Antibody variants against the phosphocarrier protein HPr

The target was the phosphocarrier protein HPr from Lachnospiraceae: MKQFDFVVQASVGIHARPAMQLVNLTRKFQSNIKLSYNGNSANAKNIVSVLMLRANQGAEVVFLINGPDEEEAYKQLQEFCETNL

The starting antibody Fv, numbered sequentially along each chain, was: VH: QVQLVQSGAEVKKPGASVKVSCKASGYTFNSYLINWMRQAPGQGLEWMGWIVPAIGEPTYADKFQGRVTFTLDTSISTAYMELSRLRSDDTAVYYCARALDNEGTGNFAYWGQGTLVTVSS VL: DVVMTQSPLSLPVTLGQPASISCRSSQSLDVNEGDDFLHWYLQKPGQSPQLLIYLASNRASGVPDRFSGSGSGTDFTLKISRVEAEDVGVYYCMQSIDLPATFGQGTKLEIK

The two are predicted to dock like this:
Amino acid sequence: MKQFDFVVQASVGIHARPAMQLVNLTRKFQSNIKLSYNGNSANAKNIVSVLMLRANQGAEVVFLINGPDEEEAYKQLQEFCETNL
Amino acid sequence: QVQLVQSGAEVKKPGASVKVSCKASGYTFNSYLINWMRQAPGQGLEWMGWIVPAIGEPTYADKFQGRVTFTLDTSISTAYMELSRLRSDDTAVYYCARALDNEGTGNFAYWGQGTLVTVSS
Amino acid sequence: DVVMTQSPLSLPVTLGQPASISCRSSQSLDVNEGDDFLHWYLQKPGQSPQLLIYLASNRASGVPDRFSGSGSGTDFTLKISRVEAEDVGVYYCMQSIDLPATFGQGTKLEIK
């Protein structure tokens, strides 16, 4: 199990294009990937659940990654967040 | 069985508005985005945007920003598209669609039957 | 916007012969090594579009195996191994890697 926090820098937040890009990435992994914000959680492979978090710019979000490819998912998700969120 | 059933054809004058409905059945309405496309007569397809169920959050293609409004009535599993300040080049068949999955792939597997909107003076 | 370019735009085919449609995108549609966000639709006369191929090469449910998709990155191909009368219509490629989602101009397949 791998976990990291991230503060959203993207002005649009985790919506529309960034949300689509995130889900496109997470869907490649067999691991379960959970995204949490403000006491709510989403399956990060489900575009609707991610959008319903309403994680705007400045939101502190938590990724929880658990599965056979969690090390690779952790690396790629951190890079994605730093580059795109 | 997933179905999207749209409202009937409309004839409008320039400057008017039109509201097209899309009633969904056969799946959990709040679990999938509703997308809207249009197709002018003899032309290709054009994505207009999507709406997030349950919270009513729309995303619009830039071309339609300011003239289109997406809404929902989740109690009857229905999405709406309203286009205002109609012009003759808004004459098209308007479609609602749902992707195969809710994982953001955007592979539209389920389409409404289409609603012809004709804008003429 | 990602520009999708199809060729040919008109495709007359003899019944029973193969057909091939090309689709090119102005940017790569590859998301994570081997997943290309490119989809093919058929719009039969008077009907709504129907999904044929998703993620470049996967046939949608109920689509005959004479349809196949291939390609990666920016270049994609839809092939029909033996054209049947029911295959008549307009074929569209579409990308879903970026917003707005964008379609090719369409390829009208006709039996000559």

All structures and outcomes described here were computed, and none was measured in the laboratory.

The first step, light-chain N32W in CDR-L1, left computed binding about the same. The asparagine had rested against target K28, and the tryptophan kept that contact while extending to target F29. The added surface brought no evident benefit, so the starting design remained the parent.

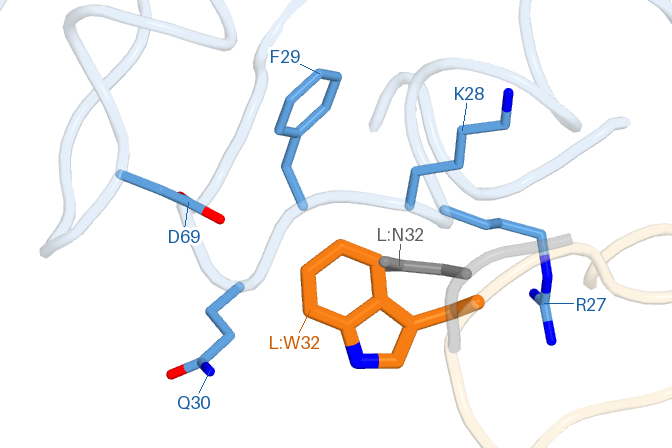
Light-chain N32W near target K28 and F29, with the old binder overlaid on the new pose, the old side chain gray, the new one orange and target residues blue. Each close-up shows one of several predicted models, with close polar atoms joined by dashes; a bond that most other predictions lack is treated as absent in the text.

Heavy-chain E103D, in CDR-H3, increased predicted affinity and gave a new parent. Both acids formed a salt bridge with target R27, so the contacts alone did not explain the difference. Aspartate is one methylene shorter and may, in this background, have held the arginine at a smaller cost in flexibility.

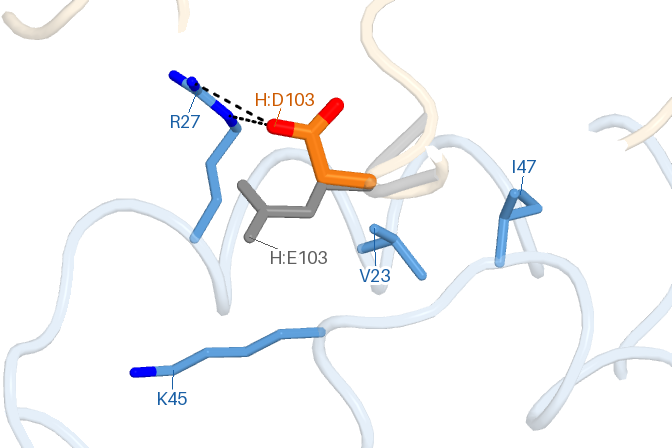
Heavy-chain E103D with target V23, R27, K45 and I47.

With light-chain V31W in CDR-L1, computed binding went down, and the parent was kept. Like the valine, the tryptophan lay against target N24, and it also reached target F80. Elsewhere, however, heavy-chain W50 lost contact with target M20, suggesting that the bulky ring shifted how the antibody sat on the helix.

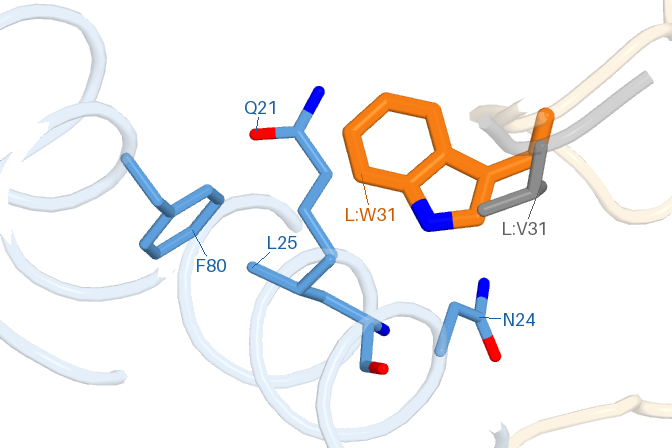
Light-chain V31W with target Q21, N24, L25 and F80.

Light-chain F37W, in the same loop, produced a predicted loss and was set aside. In the parent the phenylalanine contacted target N24, whereas the tryptophan contacted both N24 and R27. No lost interaction accounted for the result, although the larger ring may have fitted less comfortably.

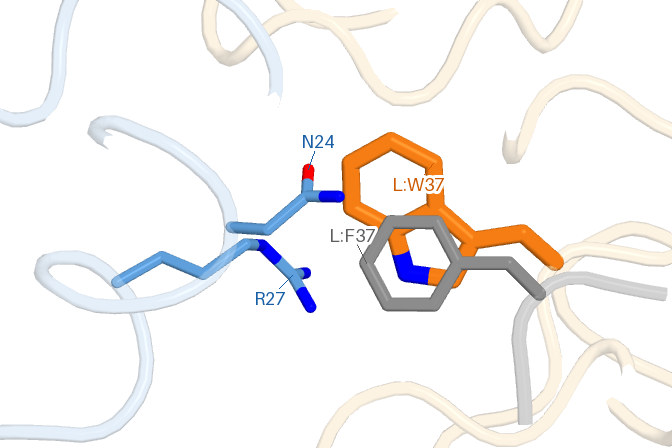
Light-chain F37W with target N24 and R27.

The next step combined light-chain N32F in CDR-L1 with light-chain D98K in CDR-L3, and the model rated the antibody far less likely to bind. The phenylalanine preserved the contact and backbone hydrogen bond with target K28 and spread onto target N24 and L25, while light-chain V31 lost its hold on N24. The lysine gave up the aspartate's salt bridge to target R17 and only grazed that residue and target M20. A positive charge beside an arginine was a plausible cause, but the two effects were not separated. Neither mutation was kept.

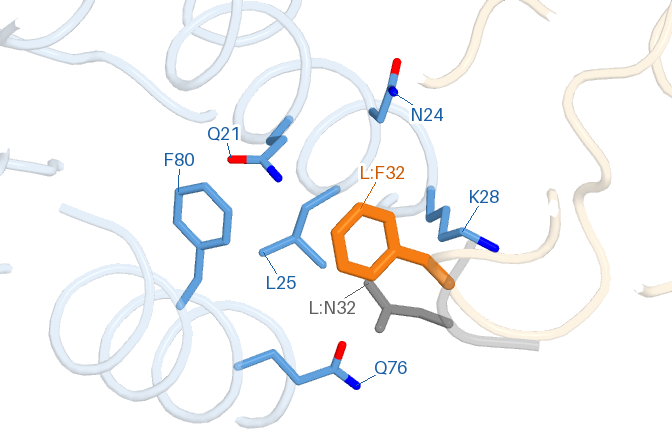
Light-chain N32F with target N24, L25, K28 and nearby residues.

Heavy-chain D103P, paired with light-chain L55A in CDR-L2, made little difference to predicted affinity, and the parent stood. The proline sat against target V48 in place of the aspartate's salt bridge to target R27. The alanine lacked the leucine's marginal contact with R27, and the bridge from light-chain D35 to that arginine also disappeared. New nonpolar contact or a stiffer loop may have offset the lost charge pairs.

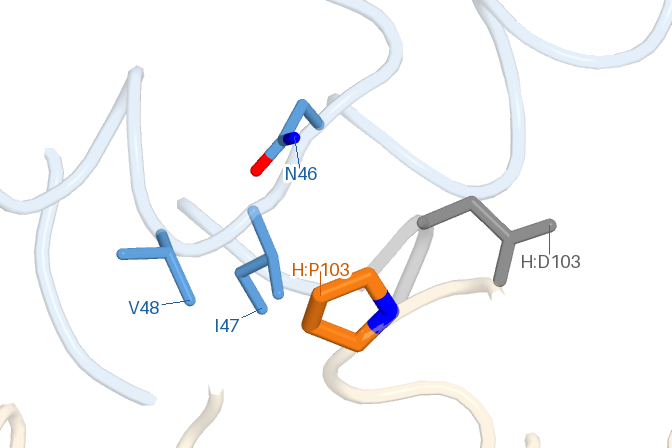
Heavy-chain D103P with target N46, I47 and V48, the old binder overlaid on the new pose.

Heavy-chain L33K, in CDR-H1, caused a large predicted loss and was discarded. The leucine had covered target I47 and V48, two hydrophobic helix residues. The variant could not be placed reliably on the target, so its contacts were unknown, but burying a charged amine against this patch would probably be costly.

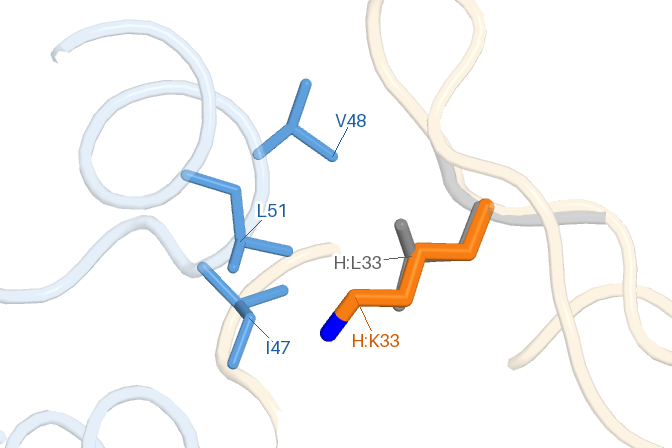
Heavy-chain L33K overlaid on the parent's pose, with target I47, V48 and L51.

Predicted affinity decreased with light-chain L99V in CDR-L3, and the leucine was retained. It had lain across target A16 and M20, whereas the shorter valine merely brushed M20. Heavy-chain E57 also lost its hydrogen bond to target H15. Light-chain N32 exchanged packing against target K28 for hydrogen bonds to target N24 and the Q21 backbone, and heavy-chain D103 gained packing against target R27. These adjustments apparently did not make up for the leucine's reach.

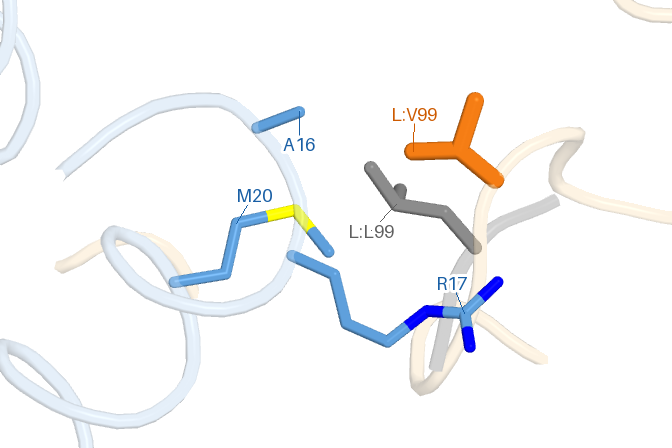
Light-chain L99V with target A16, R17 and M20.

Heavy-chain T105V, in CDR-H3, raised computed binding and joined heavy-chain D103 in the parent. The threonine had made only glancing contact with target R27, while the valine settled against target M20 and I47. Replacing a hydroxyl with a methyl group preserves the branched shape, and probably suited these nonpolar neighbors. Heavy-chain E57 and N102 gained packing against target H15 and N46, respectively, and heavy-chain D103 added a backbone hydrogen bond to target R27. In exchange, packing was lost between heavy-chain W50 and target M20, and between light-chain N32 and target K28.

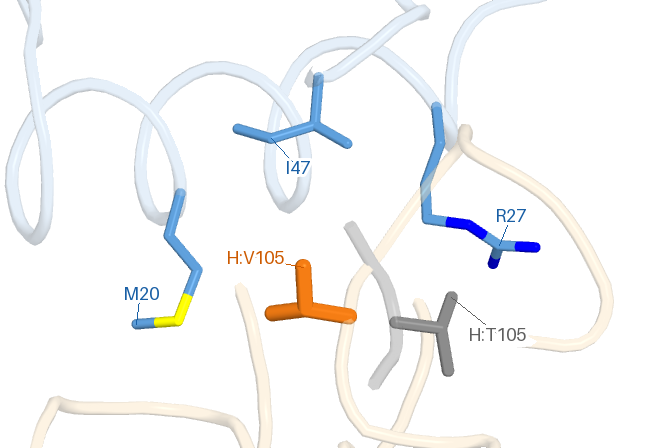
Heavy-chain T105V with target M20, R27 and I47.

When heavy-chain L33W was combined with heavy-chain I55D in CDR-H2, computed binding fell steeply, and both were dropped. The leucine had contacted target I47 and V48, and the isoleucine target M52 and R54. No dependable structure of the new complex emerged. The tryptophan may have been too large, or the aspartate too polar beside the methionine despite the nearby arginine.

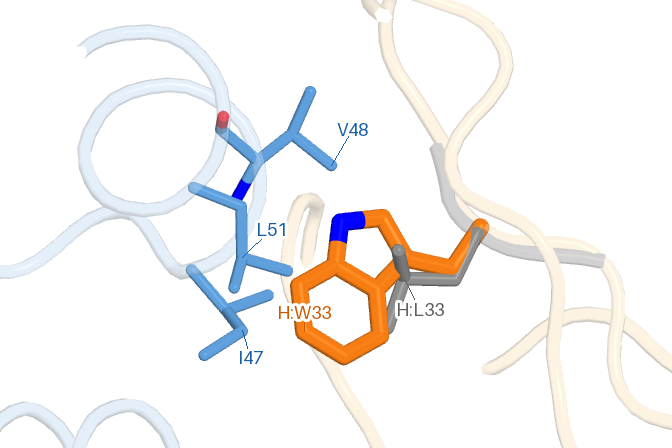
Heavy-chain L33W overlaid on the parent's pose, with target I47, V48 and L51.

Heavy-chain Y32V in CDR-H1, together with light-chain L99F, gave a large predicted loss and left the parent in place. Tyrosine and valine both only skimmed target V48. The phenylalanine kept the leucine's contacts with target R17 and M20 and added a backbone hydrogen bond to R17, but no longer covered target A16. Light-chain D98 lost packing against R17, while light-chain N32 regained it against target K28. The ring may have fitted poorly, though removing the tyrosine could also have disturbed its own loop.

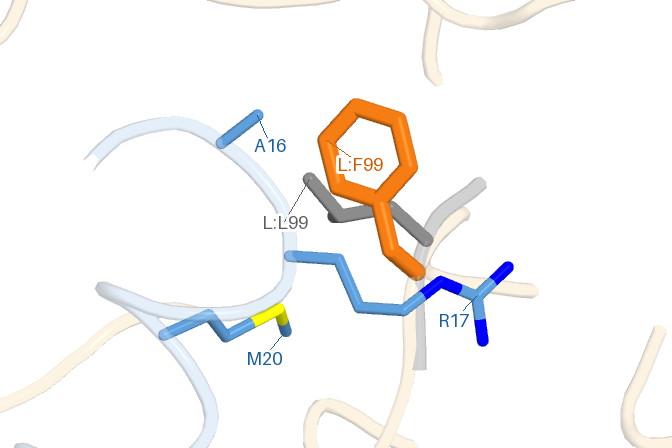
Light-chain L99F with target A16, R17 and M20.

A variant carrying heavy-chain T59R in CDR-H2 and light-chain F37M was less likely to bind, by the model, and was not pursued. The arginine touched target A16 as the threonine had. The methionine kept the phenylalanine's contact with target N24 but not with target R27, and heavy-chain E57 lost packing against target H15. A flexible chain may have supported R27 less well than a flat ring, although this step did not isolate either mutation.

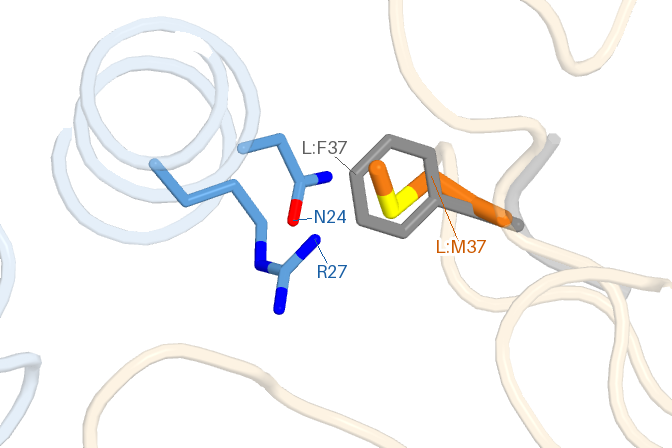
Light-chain F37M with target N24 and R27.

Light-chain F37N alone lowered predicted affinity, so the phenylalanine stayed. Its packing against target N24 and R27 gave way to a hydrogen bond from the asparagine to R27. That arginine lost both its salt bridge with light-chain D35 and its backbone hydrogen bond with heavy-chain D103. A new hydrogen bond from heavy-chain N102 to target N46 and packing of light-chain N32 against target K28 did not compensate. The phenyl ring may have helped position R27 among its partners.

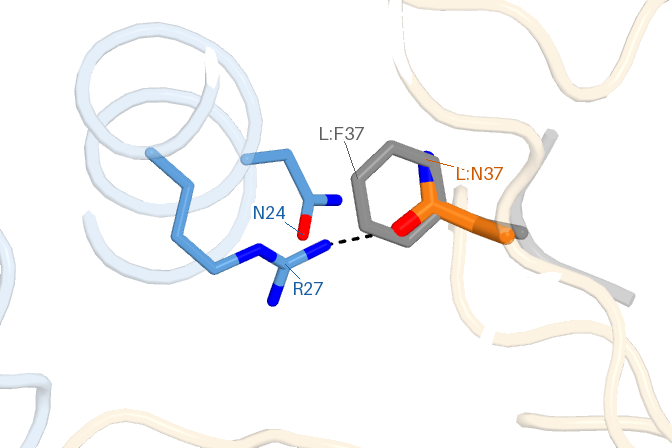
Light-chain F37N with target N24 and R27.

After light-chain D35T in CDR-L1, computed binding went down, and the parent was unchanged. The aspartate had formed a salt bridge with target R27, whereas the neutral threonine found no lasting contact with the target. The missing charge pair was the simplest explanation.

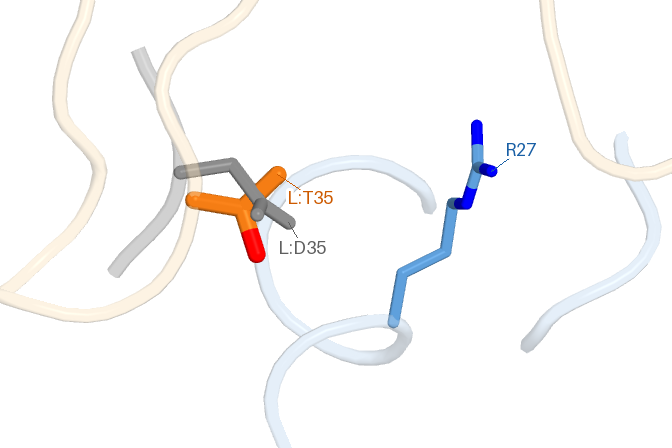
Light-chain D35T with target R27.

The same substitution in CDR-L3, light-chain D98T, left predicted affinity essentially level and was not adopted. A hydrogen bond to target R17 replaced the aspartate's packing and salt bridge. Backbone hydrogen bonds also appeared from light-chain I97 to target N24 and from light-chain L99 to target R17, and together these may have balanced the lost charge.

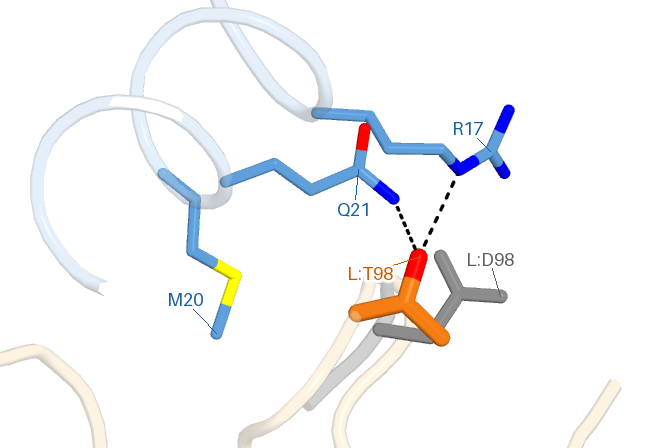
Light-chain D98T with target R17, M20 and Q21.

Heavy-chain D103E with light-chain A101L in CDR-L3 yielded a predicted gain, and both were carried forward. The restored glutamate kept the aspartate's salt bridge and backbone hydrogen bond to target R27. The alanine had made no persistent target contact, while the leucine just reached target M20, and heavy-chain T59 lost contact with target A16. Because aspartate had been favored earlier, the leucine may have helped by filling space, but it was never tried alone and these small contact changes did not settle the matter.

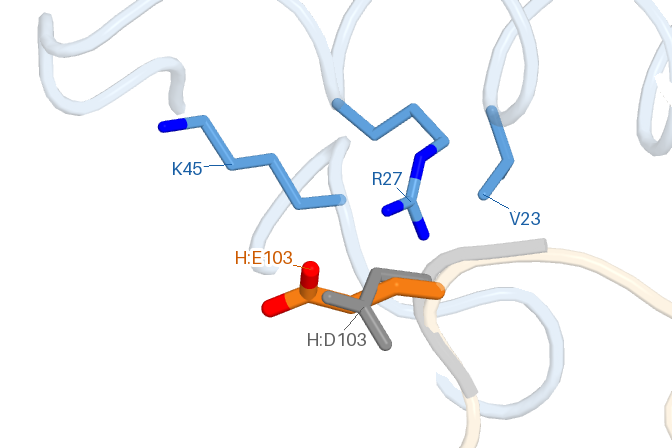
Heavy-chain D103E with target V23, R27 and K45.

The best design differed from the start by heavy-chain T105V and light-chain A101L. By the model it was far more likely to bind than the start, and its interface was predicted with confidence. Its sequence was: VH: QVQLVQSGAEVKKPGASVKVSCKASGYTFNSYLINWMRQAPGQGLEWMGWIVPAIGEPTYADKFQGRVTFTLDTSISTAYMELSRLRSDDTAVYYCARALDNEGVGNFAYWGQGTLVTVSS VL: DVVMTQSPLSLPVTLGQPASISCRSSQSLDVNEGDDFLHWYLQKPGQSPQLLIYLASNRASGVPDRFSGSGSGTDFTLKISRVEAEDVGVYYCMQSIDLPLTFGQGTKLEIK

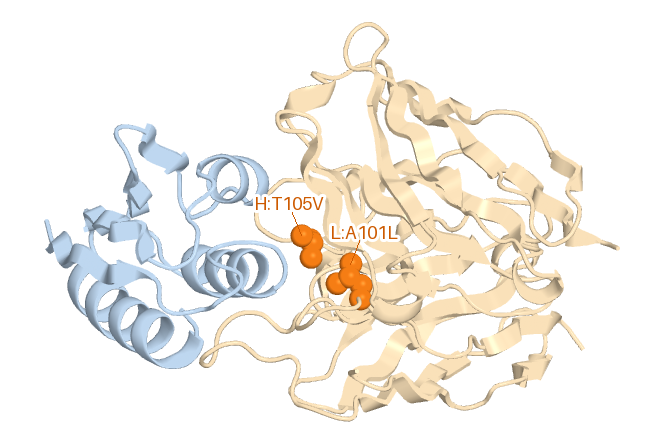
The final complex, with the target pale blue, the antibody pale orange and side chains that differ from the start as orange spheres.

Overall, the predictions favored medium-sized nonpolar side chains over the target's hydrophobic surface. Heavy-chain L33 covered target I47 and V48, heavy-chain V52, A54 and I55 lay along target L51 and M52, and heavy-chain V105 and light-chain L99 met at target M20, with light-chain L101 at the margin. Around target R27 they favored an acid at light-chain 35 and phenylalanine at light-chain 37. Either acid at heavy-chain 103 could bridge to that arginine, while light-chain 98 could engage target R17 through aspartate or neutral threonine. Hydrogen bonds from heavy-chain E57 to target H15, and between the backbones of heavy-chain N102 and target I47, were also present but were not probed directly.

The predictions disfavored lysine at heavy-chain 33, tryptophan at light-chain 31 or 37, asparagine at light-chain 37, and shortening light-chain 99 to valine. Lysine facing target R17, aspartate beside target M52, and aromatic rings at heavy-chain 33 or light-chain 99 were suspect too, though they appeared only in paired mutations. Matching size and polarity to each patch served computed binding better than simply touching more of the target.